# Reading the interface between a minibinder and a sugar epimerase

The target is a sugar epimerase from Niabella, possibly just one domain of the protein. The site spans strands, neighbouring loops and a short helix, mixing hydrophobic patches with charged side chains.

Target sequence: MRPAIIYGGAHNDVRGALLFNNSFDAGPVKRIYTIAHNDETFVRGWIGHEIEHRWFTVLSGSFRITVLPVTDWHQPDLNPSQALSFDLDAVQLDVLHIPPGHLFSLQATAVDARILVMADRAMGAESDEHRFPVG

Starting sequence of the 94-residue minibinder: GLTREELRARLAERLEEAYESGEGIELVPFNPNQWVLSIRVPITLKNGSERRIPFDVPAIVDNREYSDEEVRAGIEKSLDVRMQYADELIEEIQ

A model of the two together, with the target as the first chain:
């Protein structure tokens, strides 16, 4: 299973905006939180999970998310030729799905950027998370 | 509808345009000894919204700047990676 954007939609009228994502199945989600970065130069990562799914949607501003496949969790190949990058903004509630077996990094690309992170495992579950330095 | 081959050709054309113009290109650190060019390709979705698809291409490795030929080879590789999972994009792109 590979990372992909689940595209959302927007309805705008004189009163404001309704952003929705009717293609996203939120049923598996067991945990959520938001992240904001103090500046656009900070890159959060590399983070990845052996069995946990992650979904990301930008609530304000924009983020760049870079994803790498992992074949060996002890020594991942941080090879840019295998990277898959995504620009997410807050226009229509697009949801990026990152399946297990990948590393990802997050970088705000606008001031006041905030991203919602969703996961399919509850807090307190046995950790399957791996972290590696970003250069 | 748009076939995978048609999408690839469109993205390749847009990548070539972005690379030659320099518009939508950013040099980004990737790991301690590697920098990539992030080349953003504009697309329009069926609902009229615009997106940019970033393609990451090795540009500087161990302080050696890649040649134009090496960067162009990397563009083709990055495009091949993107096309492996383009199902959602094919359905949404105008």
């Amino acid at each position: 299973m590979r990372p992909a954007i689940i595209y959302g939609g927007a309805h705008n009228d004189v009163r404001g905006a309704l952003l929705f994502n009717n293609s996203f199945d939120a049923g598996p989600v067991k945990r959520i939180y938001t992240i904001a970065h103090n500046d656009e130069t900070f890159v959060r990562g590399w983070i990845g999970h052996e069995i946990e799914h992650r979904w990301f949607t930008v609530l304000s501003g924009s983020f760049r998310i870079t994803v790498l496949p992992v074949t060996d969790w002890h020594q991942p190949d941080l090879n840019p030729s295998q990277a898959l990058s995504f620009d997410l903004d807050a226009v229509q509630l697009d949801v990026l799905h990152i399946p297990p077996g990948h590393l990802f990094s997050l970088q705000a690309t606008a001031v006041d950027a905030r991203i919602l992170v969703m996961a399919d495992r509850a807090m307190g579950a046995e950790s399957d998370e791996h972290r590696f330095p970003v250069g | 509808g748009l076939t995978r081959e048609e999408l690839r050709a469109r993205l390749a054309e847009r990548l070539e345009e972005a690379y030659e113009s320099g518009e939508g290109i950013e040099l980004v650190p990737f790991n301690p000894n590697q920098w990539v060019l992030s080349i953003r390709v504009p697309i329009t979705l069926k609902n009229g919204s615009e997106r940019r698809i970033p393609f990451d291409v090795p540009a500087i490795v161990d302080n050696r700047e890649y040649s134009d030929e090496e960067v162009r080879a990397g563009i083709e590789k990055s495009l091949d990676v993107r096309m492996q999972y383009a199902d959602e994009l094919i359905e949404e792109i105008q």

All structures and binding effects here are computed rather than measured, and could be mistaken. Each mutant is made from the best design so far and compared with it. Mutations are always in the binder, and the target's residues are marked as such.

## The third strand and the first strand

The P54V+K77E mutant's predicted affinity rises above that of the starting design. In the third strand, P54 lies against target S85, F86 and D87, and valine keeps the contacts with S85 and D87. Valine generally suits a strand better than proline, which may help. In the second helix, position 77 rests against target S81 with either charge. Neither mutation is isolated, and both carry forward.

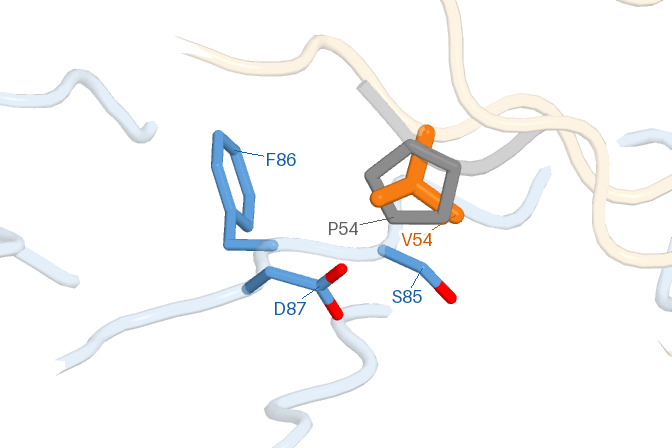
P54V beside target S85, F86 and D87, with the old side chain gray, the new one orange and target residues blue. Throughout, dashed lines are the polar contacts of just the one model drawn; only those that persist from model to model count as bonds in the text.

N31S+I53L should come out ahead of the best design so far. In the first strand, N31 only grazes target L78 and V134, whereas the smaller serine settles against L78 and forms a backbone-to-backbone hydrogen bond with V134. Nearby, P29 gains contact with target V43 and V134, and the F30 backbone bonds to target W46. This suggests a better-seated strand, though I53L, which has no lasting target contact, could contribute. Both mutations are kept.

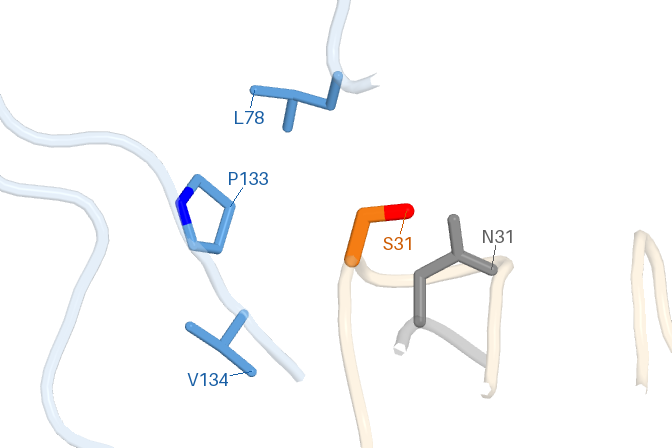
N31S with target L78, P133 and V134.

P29N+S38N makes the binder much less sticky in the model. Proline's ring sits against target V43 and V134, a hydrophobic patch that the polar asparagine largely abandons. In the second strand, N38 keeps serine's hydrogen bond to target R64. The contacts therefore point toward position 29, without proving it responsible.

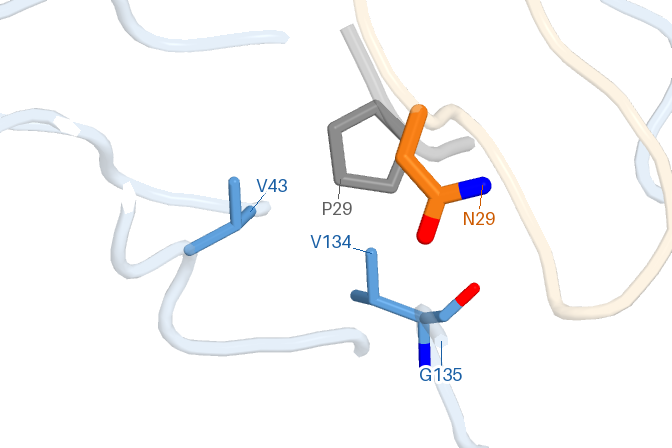
P29N with target V43, V134 and G135.

## Around the target's short helix

With I25V+Q34L+I75M, predicted affinity falls. Q34, in the second strand, lies against target P80 and hydrogen-bonds to the backbone of target L78. Leucine preserves the packing but has no polar group for that bond. Positions 25 and 75 make no lasting target contact, although they might affect the fold.

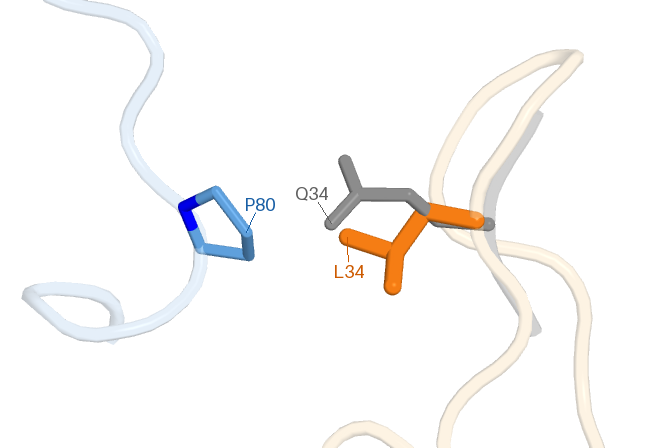
Q34L near target P80, with the old binder overlaid on the new pose.

F30Y+V81I is predicted to perform worse than the best design so far. F30 nestles among target W46, L68, L78, N79, P80 and A83. Tyrosine adds a hydrogen bond to the target's L78 backbone, but loses packing with L68, L78 and A83, along with the backbone bond to W46. Its hydroxyl may be awkward in this largely nonpolar pocket. In the second helix, position 81 touches target Q82 either way.

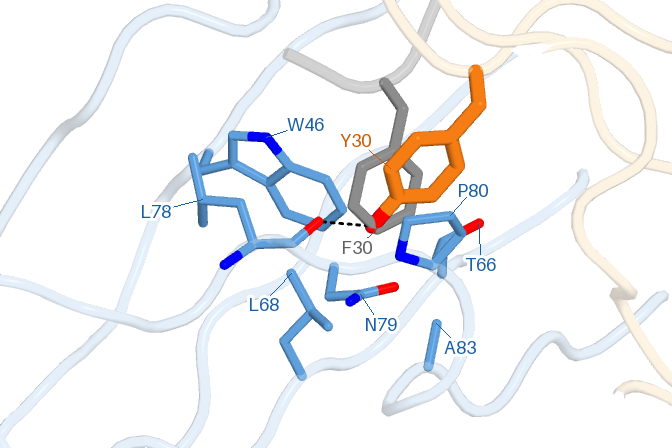
F30Y among target W46, T66, L68, L78, N79, P80 and A83.

## The charged face around target R64 and D87

After R40F+E88I, predicted affinity is much lower. R40, in the second strand, forms a salt bridge with target D87, and E88, in the second helix, forms one with target R2. Phenylalanine instead leans on target R64, while isoleucine only brushes target A4 and I5. Greasy side chains seem poor substitutes for these charge pairs, though their separate costs are unknown.

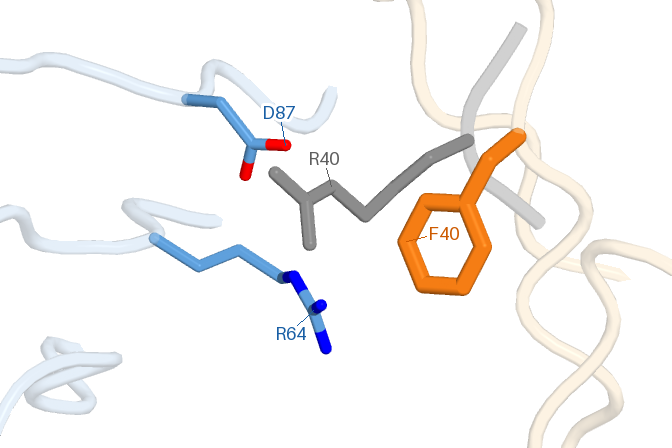
R40F with target R64 and D87.

The affinity of E26Q+L45M+E77A probably stays level, so the mutations are not kept. In the first strand, E26 forms a salt bridge with target R64 and a hydrogen bond with target Q107; glutamine retains only a hydrogen bond to R64. M45 meets target Y7 as leucine does, and A77 gives up the hydrogen bond to target S81. These polar contacts look dispensable.

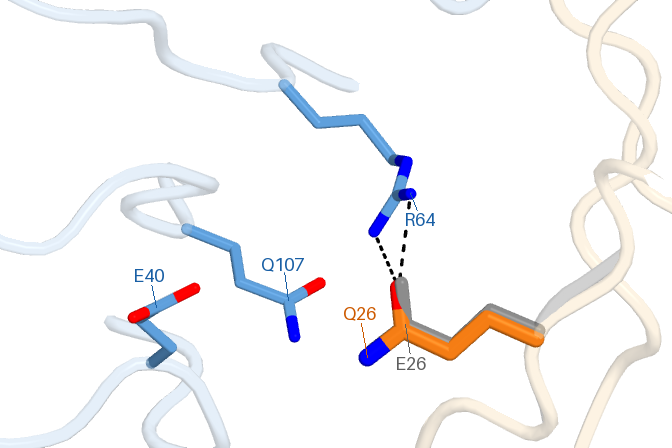
E26Q with target E40, R64 and Q107.

V28M+S49F should fall behind the best design so far. Position 28, in the first strand, remains at the fringe of the interface. In the third strand, S49 hardly reaches target Q92, while phenylalanine finds target V91. Elsewhere, the salt bridges from E26 to target R64 and from R40 to target D87 disappear. The added bulk may shift the binder.

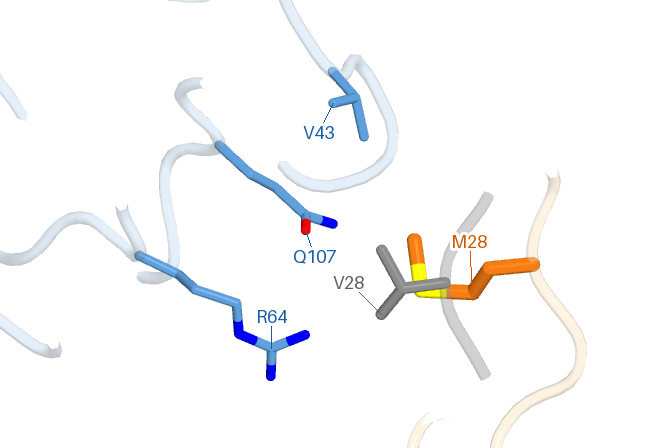
V28M near target V43, R64 and Q107.

E26P+E77Q leaves the modelled binder about as sticky as before, and is set aside. Q77 keeps glutamate's hydrogen bond and packing with target S81. P26 loses the links to target R64 and Q107, while V28 now leans on R64. Again, a salt bridge at position 26 appears optional.

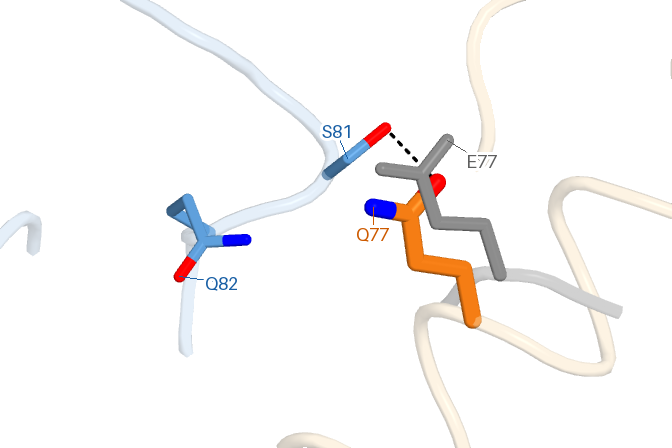
E77Q with target S81 and Q82.

With V28A+R40Y+R52V, predicted affinity drops sharply. R52, in the third strand, forms salt bridges with target D87 and D89, which valine cannot do. Y40 swaps its salt bridge to target D87 for a hydrogen bond and packing with target R64, and A28 is out of reach of the target. Removing both arginines from this acidic patch is a plausible cause.

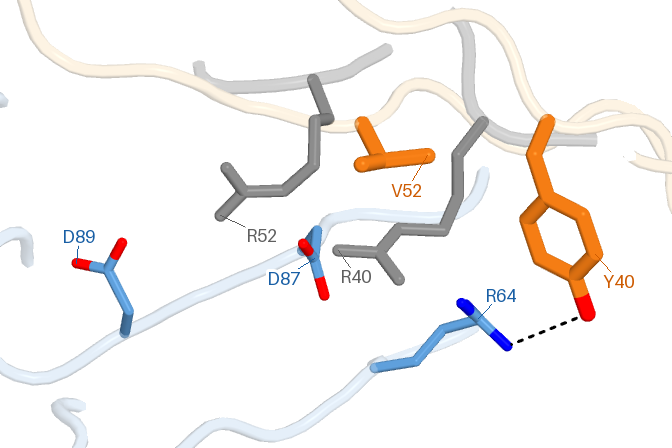
R40Y and R52V with target R64, D87 and D89.

## Along the target's strand edge

E16L+V61E+R82K is predicted to perform better than the best design so far. In the second helix, R82 lies against target L84, whereas lysine hydrogen-bonds to the backbone of target S85. D56 also gains contact with target A83, V81 with target L84, and Y85 with the target's P3 backbone. Lysine may let the helix sit more snugly, but L16 and E61, both away from the target, could act through the fold. All three carry forward.

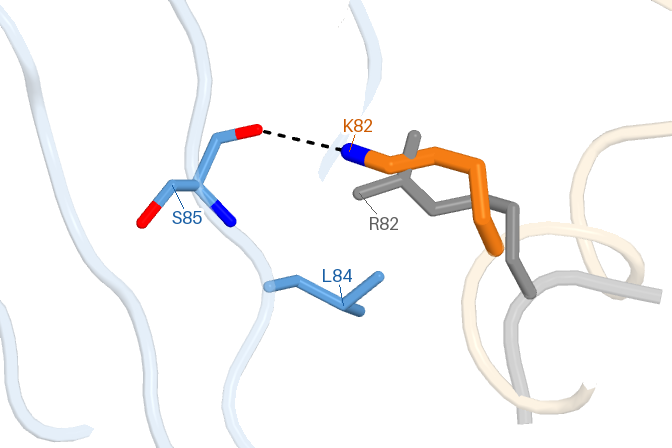
R82K with target L84 and S85.

After V28L+S38K+E77Q, predicted affinity is far lower. S38 hydrogen-bonds to target R64. Lysine reaches target S85, but also puts a positive charge beside that arginine, so repulsion is a likely contributor. L28 remains peripheral, and P29 loses its hold on target V43 and V134. Q77 still bonds to target S81 and was tolerated earlier, making it a less likely culprit.

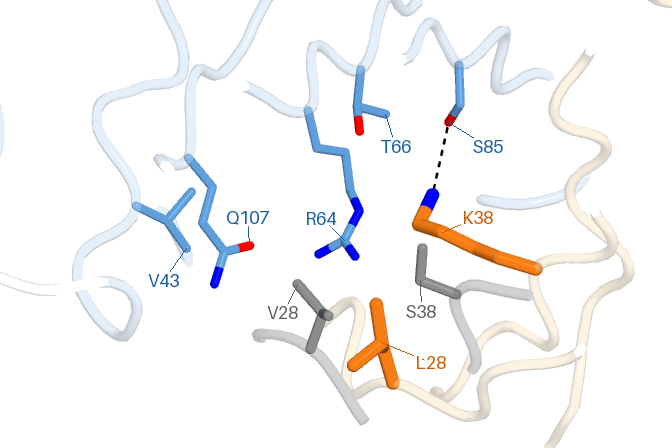
S38K and V28L with target V43, R64, T66, S85 and Q107.

The R52L+K82Q mutant's affinity probably sinks far below that of the best design so far. Leucine forfeits the salt bridges to target D87 and D89. Q82 rests against target L84 without lysine's bond to the S85 backbone. As with R52V, the result fits a need for positive charge at position 52, though the accompanying mutation prevents a firm assignment.

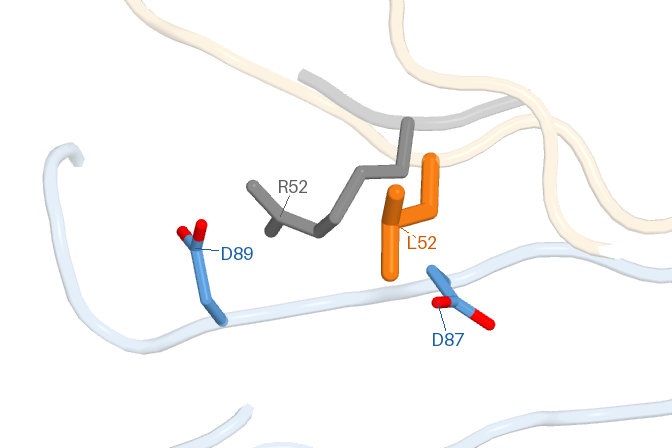
R52L with target D87 and D89.

## The first strand and its partners

P29K+E92L should come out far behind. Lysine loses proline's contacts with target V43 and V134, and the neighbouring F30 loses its backbone bond to target W46. In the second helix, position 92 lies against target Y7 either way. Together with P29N, this suggests that proline's compact, rigid ring both covers the patch and positions the strand.

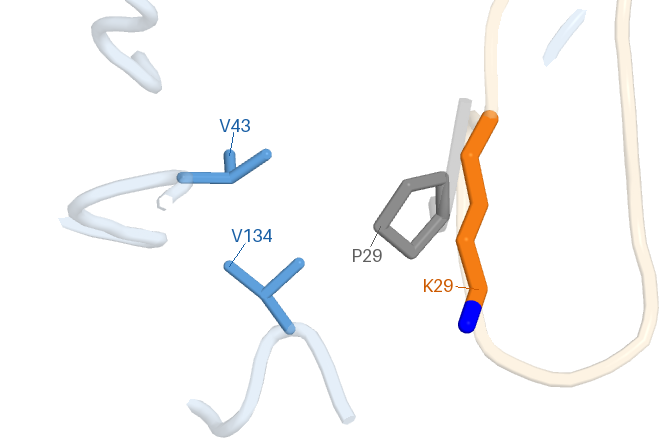
P29K near target V43 and V134.

E26R+F30M renders the binder far less sticky in the prediction. The flexible methionine leaves the pocket around target W46 and P80 that the aromatic ring fills, and P29 and S31 lose their packing too. R26 loses the bonds to target R64 and Q107, and carries the same charge as R64. Since E26P sheds those bonds at little apparent cost, the emptied pocket or the reversed charge is the likelier explanation.

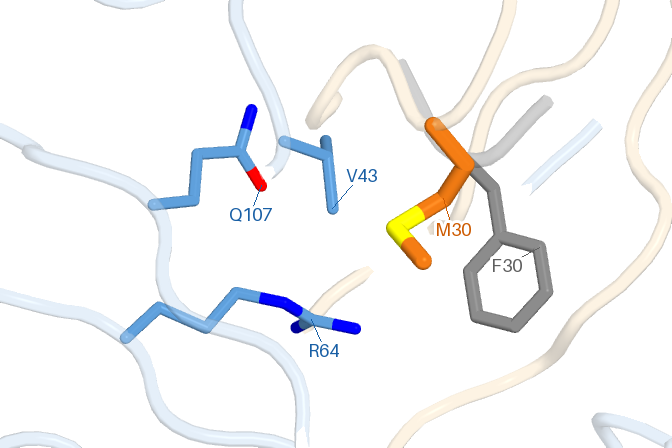
F30M near target V43, R64 and Q107, with the old binder overlaid on the new pose.

## From target R64 to the N-terminal stretch

With L45M+E50M, predicted affinity holds steady, and the best design so far stays in place. Methionine again stands in for leucine against target Y7. E50, in the third strand, only skims target D89, so replacing it sacrifices little. The salt bridge from E88 to target R2 also disappears, suggesting that it is not essential.

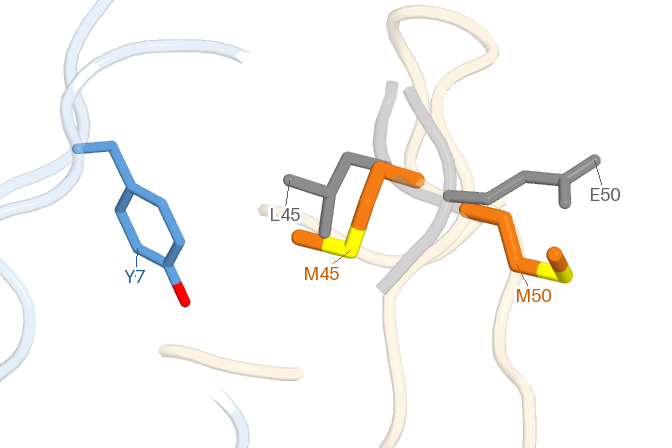
L45M and E50M, with target Y7.

S38A+K82V is expected to perform worse than the best design so far. Alanine still touches target R64 but lacks serine's hydrogen-bonding hydroxyl. Valine cannot make lysine's bond to the target's S85 backbone, and R52 loses its salt bridge to target D89. Any of these losses could matter.

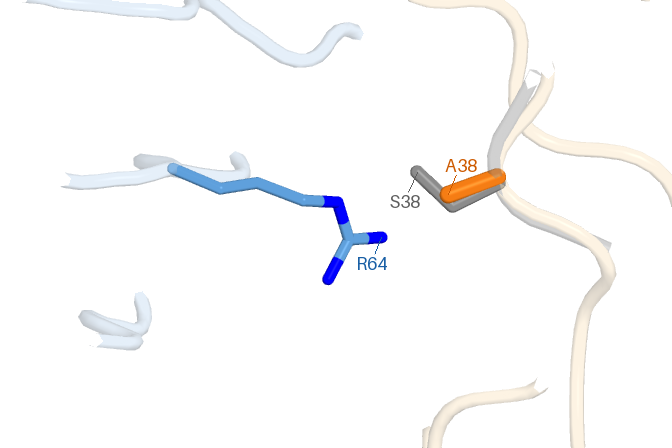
S38A with target R64.

After E26Y+R51I, modelled affinity is much lower. R51, in the third strand, hydrogen-bonds to target Q92 and forms a salt bridge with target D94. Isoleucine replaces these with contact to target Y7, while Y26 scarcely meets target R64. Given the earlier tolerance at position 26, suspicion falls on losing R51, although tyrosine's bulk may also hurt.

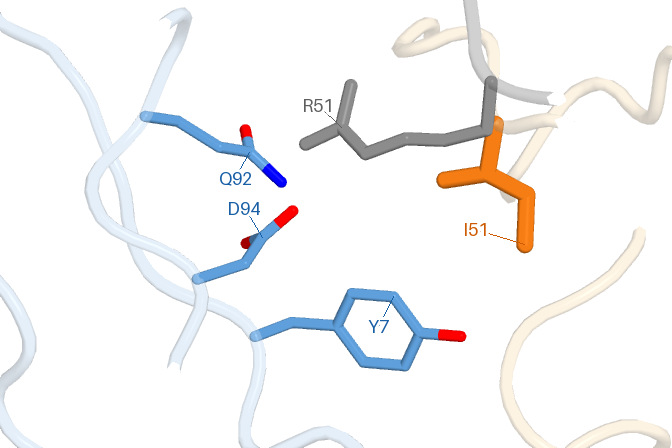
R51I with target Y7, Q92 and D94.

The predicted affinity of E77D+Q84L+E88Y sinks far below that of the best design so far. All three mutations lie in the second helix. The shorter D77 no longer reaches target S81, L84 keeps the backbone bond to target R2, and Y88 trades its salt bridge with R2 for contact with target A4. Both lost interactions vanished earlier without evident harm, so these contacts do not fully explain the drop.

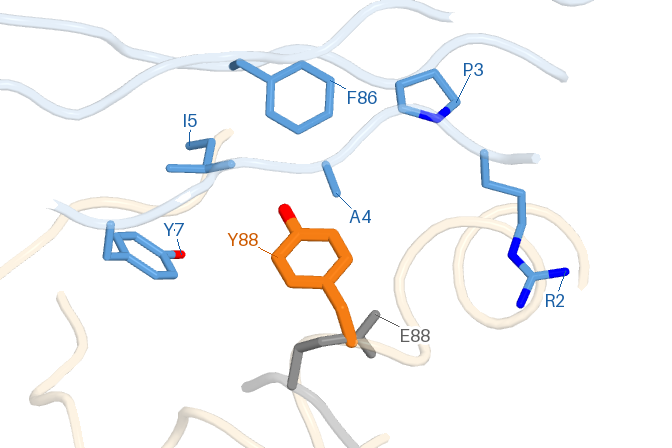
E88Y with target R2, P3, A4, I5, Y7 and F86.

## What this target wants from a binder

The best design overall carries E16L+N31S+I53L+P54V+V61E+K77E+R82K. It is predicted to bind far better than the starting design, and its modelled interface is confident.

Final sequence: GLTREELRARLAERLLEAYESGEGIELVPFSPNQWVLSIRVPITLKNGSERRLVFDVPAIEDNREYSDEEVRAGIEESLDVKMQYADELIEEIQ

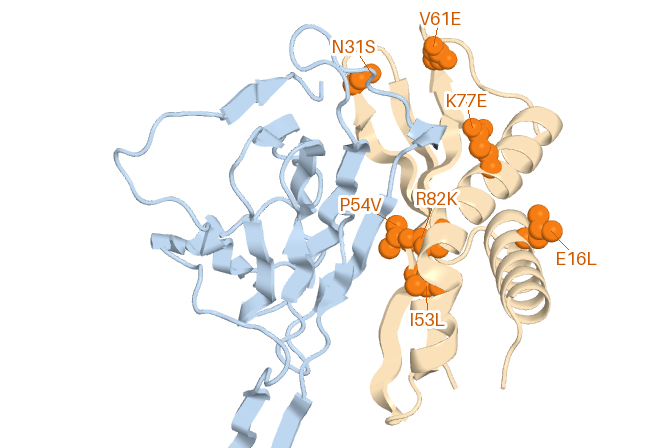
The final complex, with the target pale blue, the binder pale orange and side chains that differ from the start as orange spheres.

Because every mutant combines mutations, the preferences at individual positions are inferences. The predictions favor a closely seated first strand, with proline at 29 against target V43 and V134, phenylalanine at 30 in the pocket around target W46 and P80, and a small serine at 31. Next to these, Q34 supplies a hydrogen bond to the target's L78 backbone.

Across the charged face, they favor arginines at 40, 51 and 52, facing target D87, D89 and D94, and a small hydrogen-bonding serine at 38 beside target R64. Valine at 54 and lysine at 82, both near target S85, belong to the favored combinations. Positions 26, 45, 50 and 77 accept some substitutions with little predicted change.

The changes to avoid, by these predictions, are replacing P29 or F30, placing a lysine at 38 beside target R64, and trading the interface arginines for hydrophobic side chains. The new contacts that such substitutions make do not appear to repay what is lost.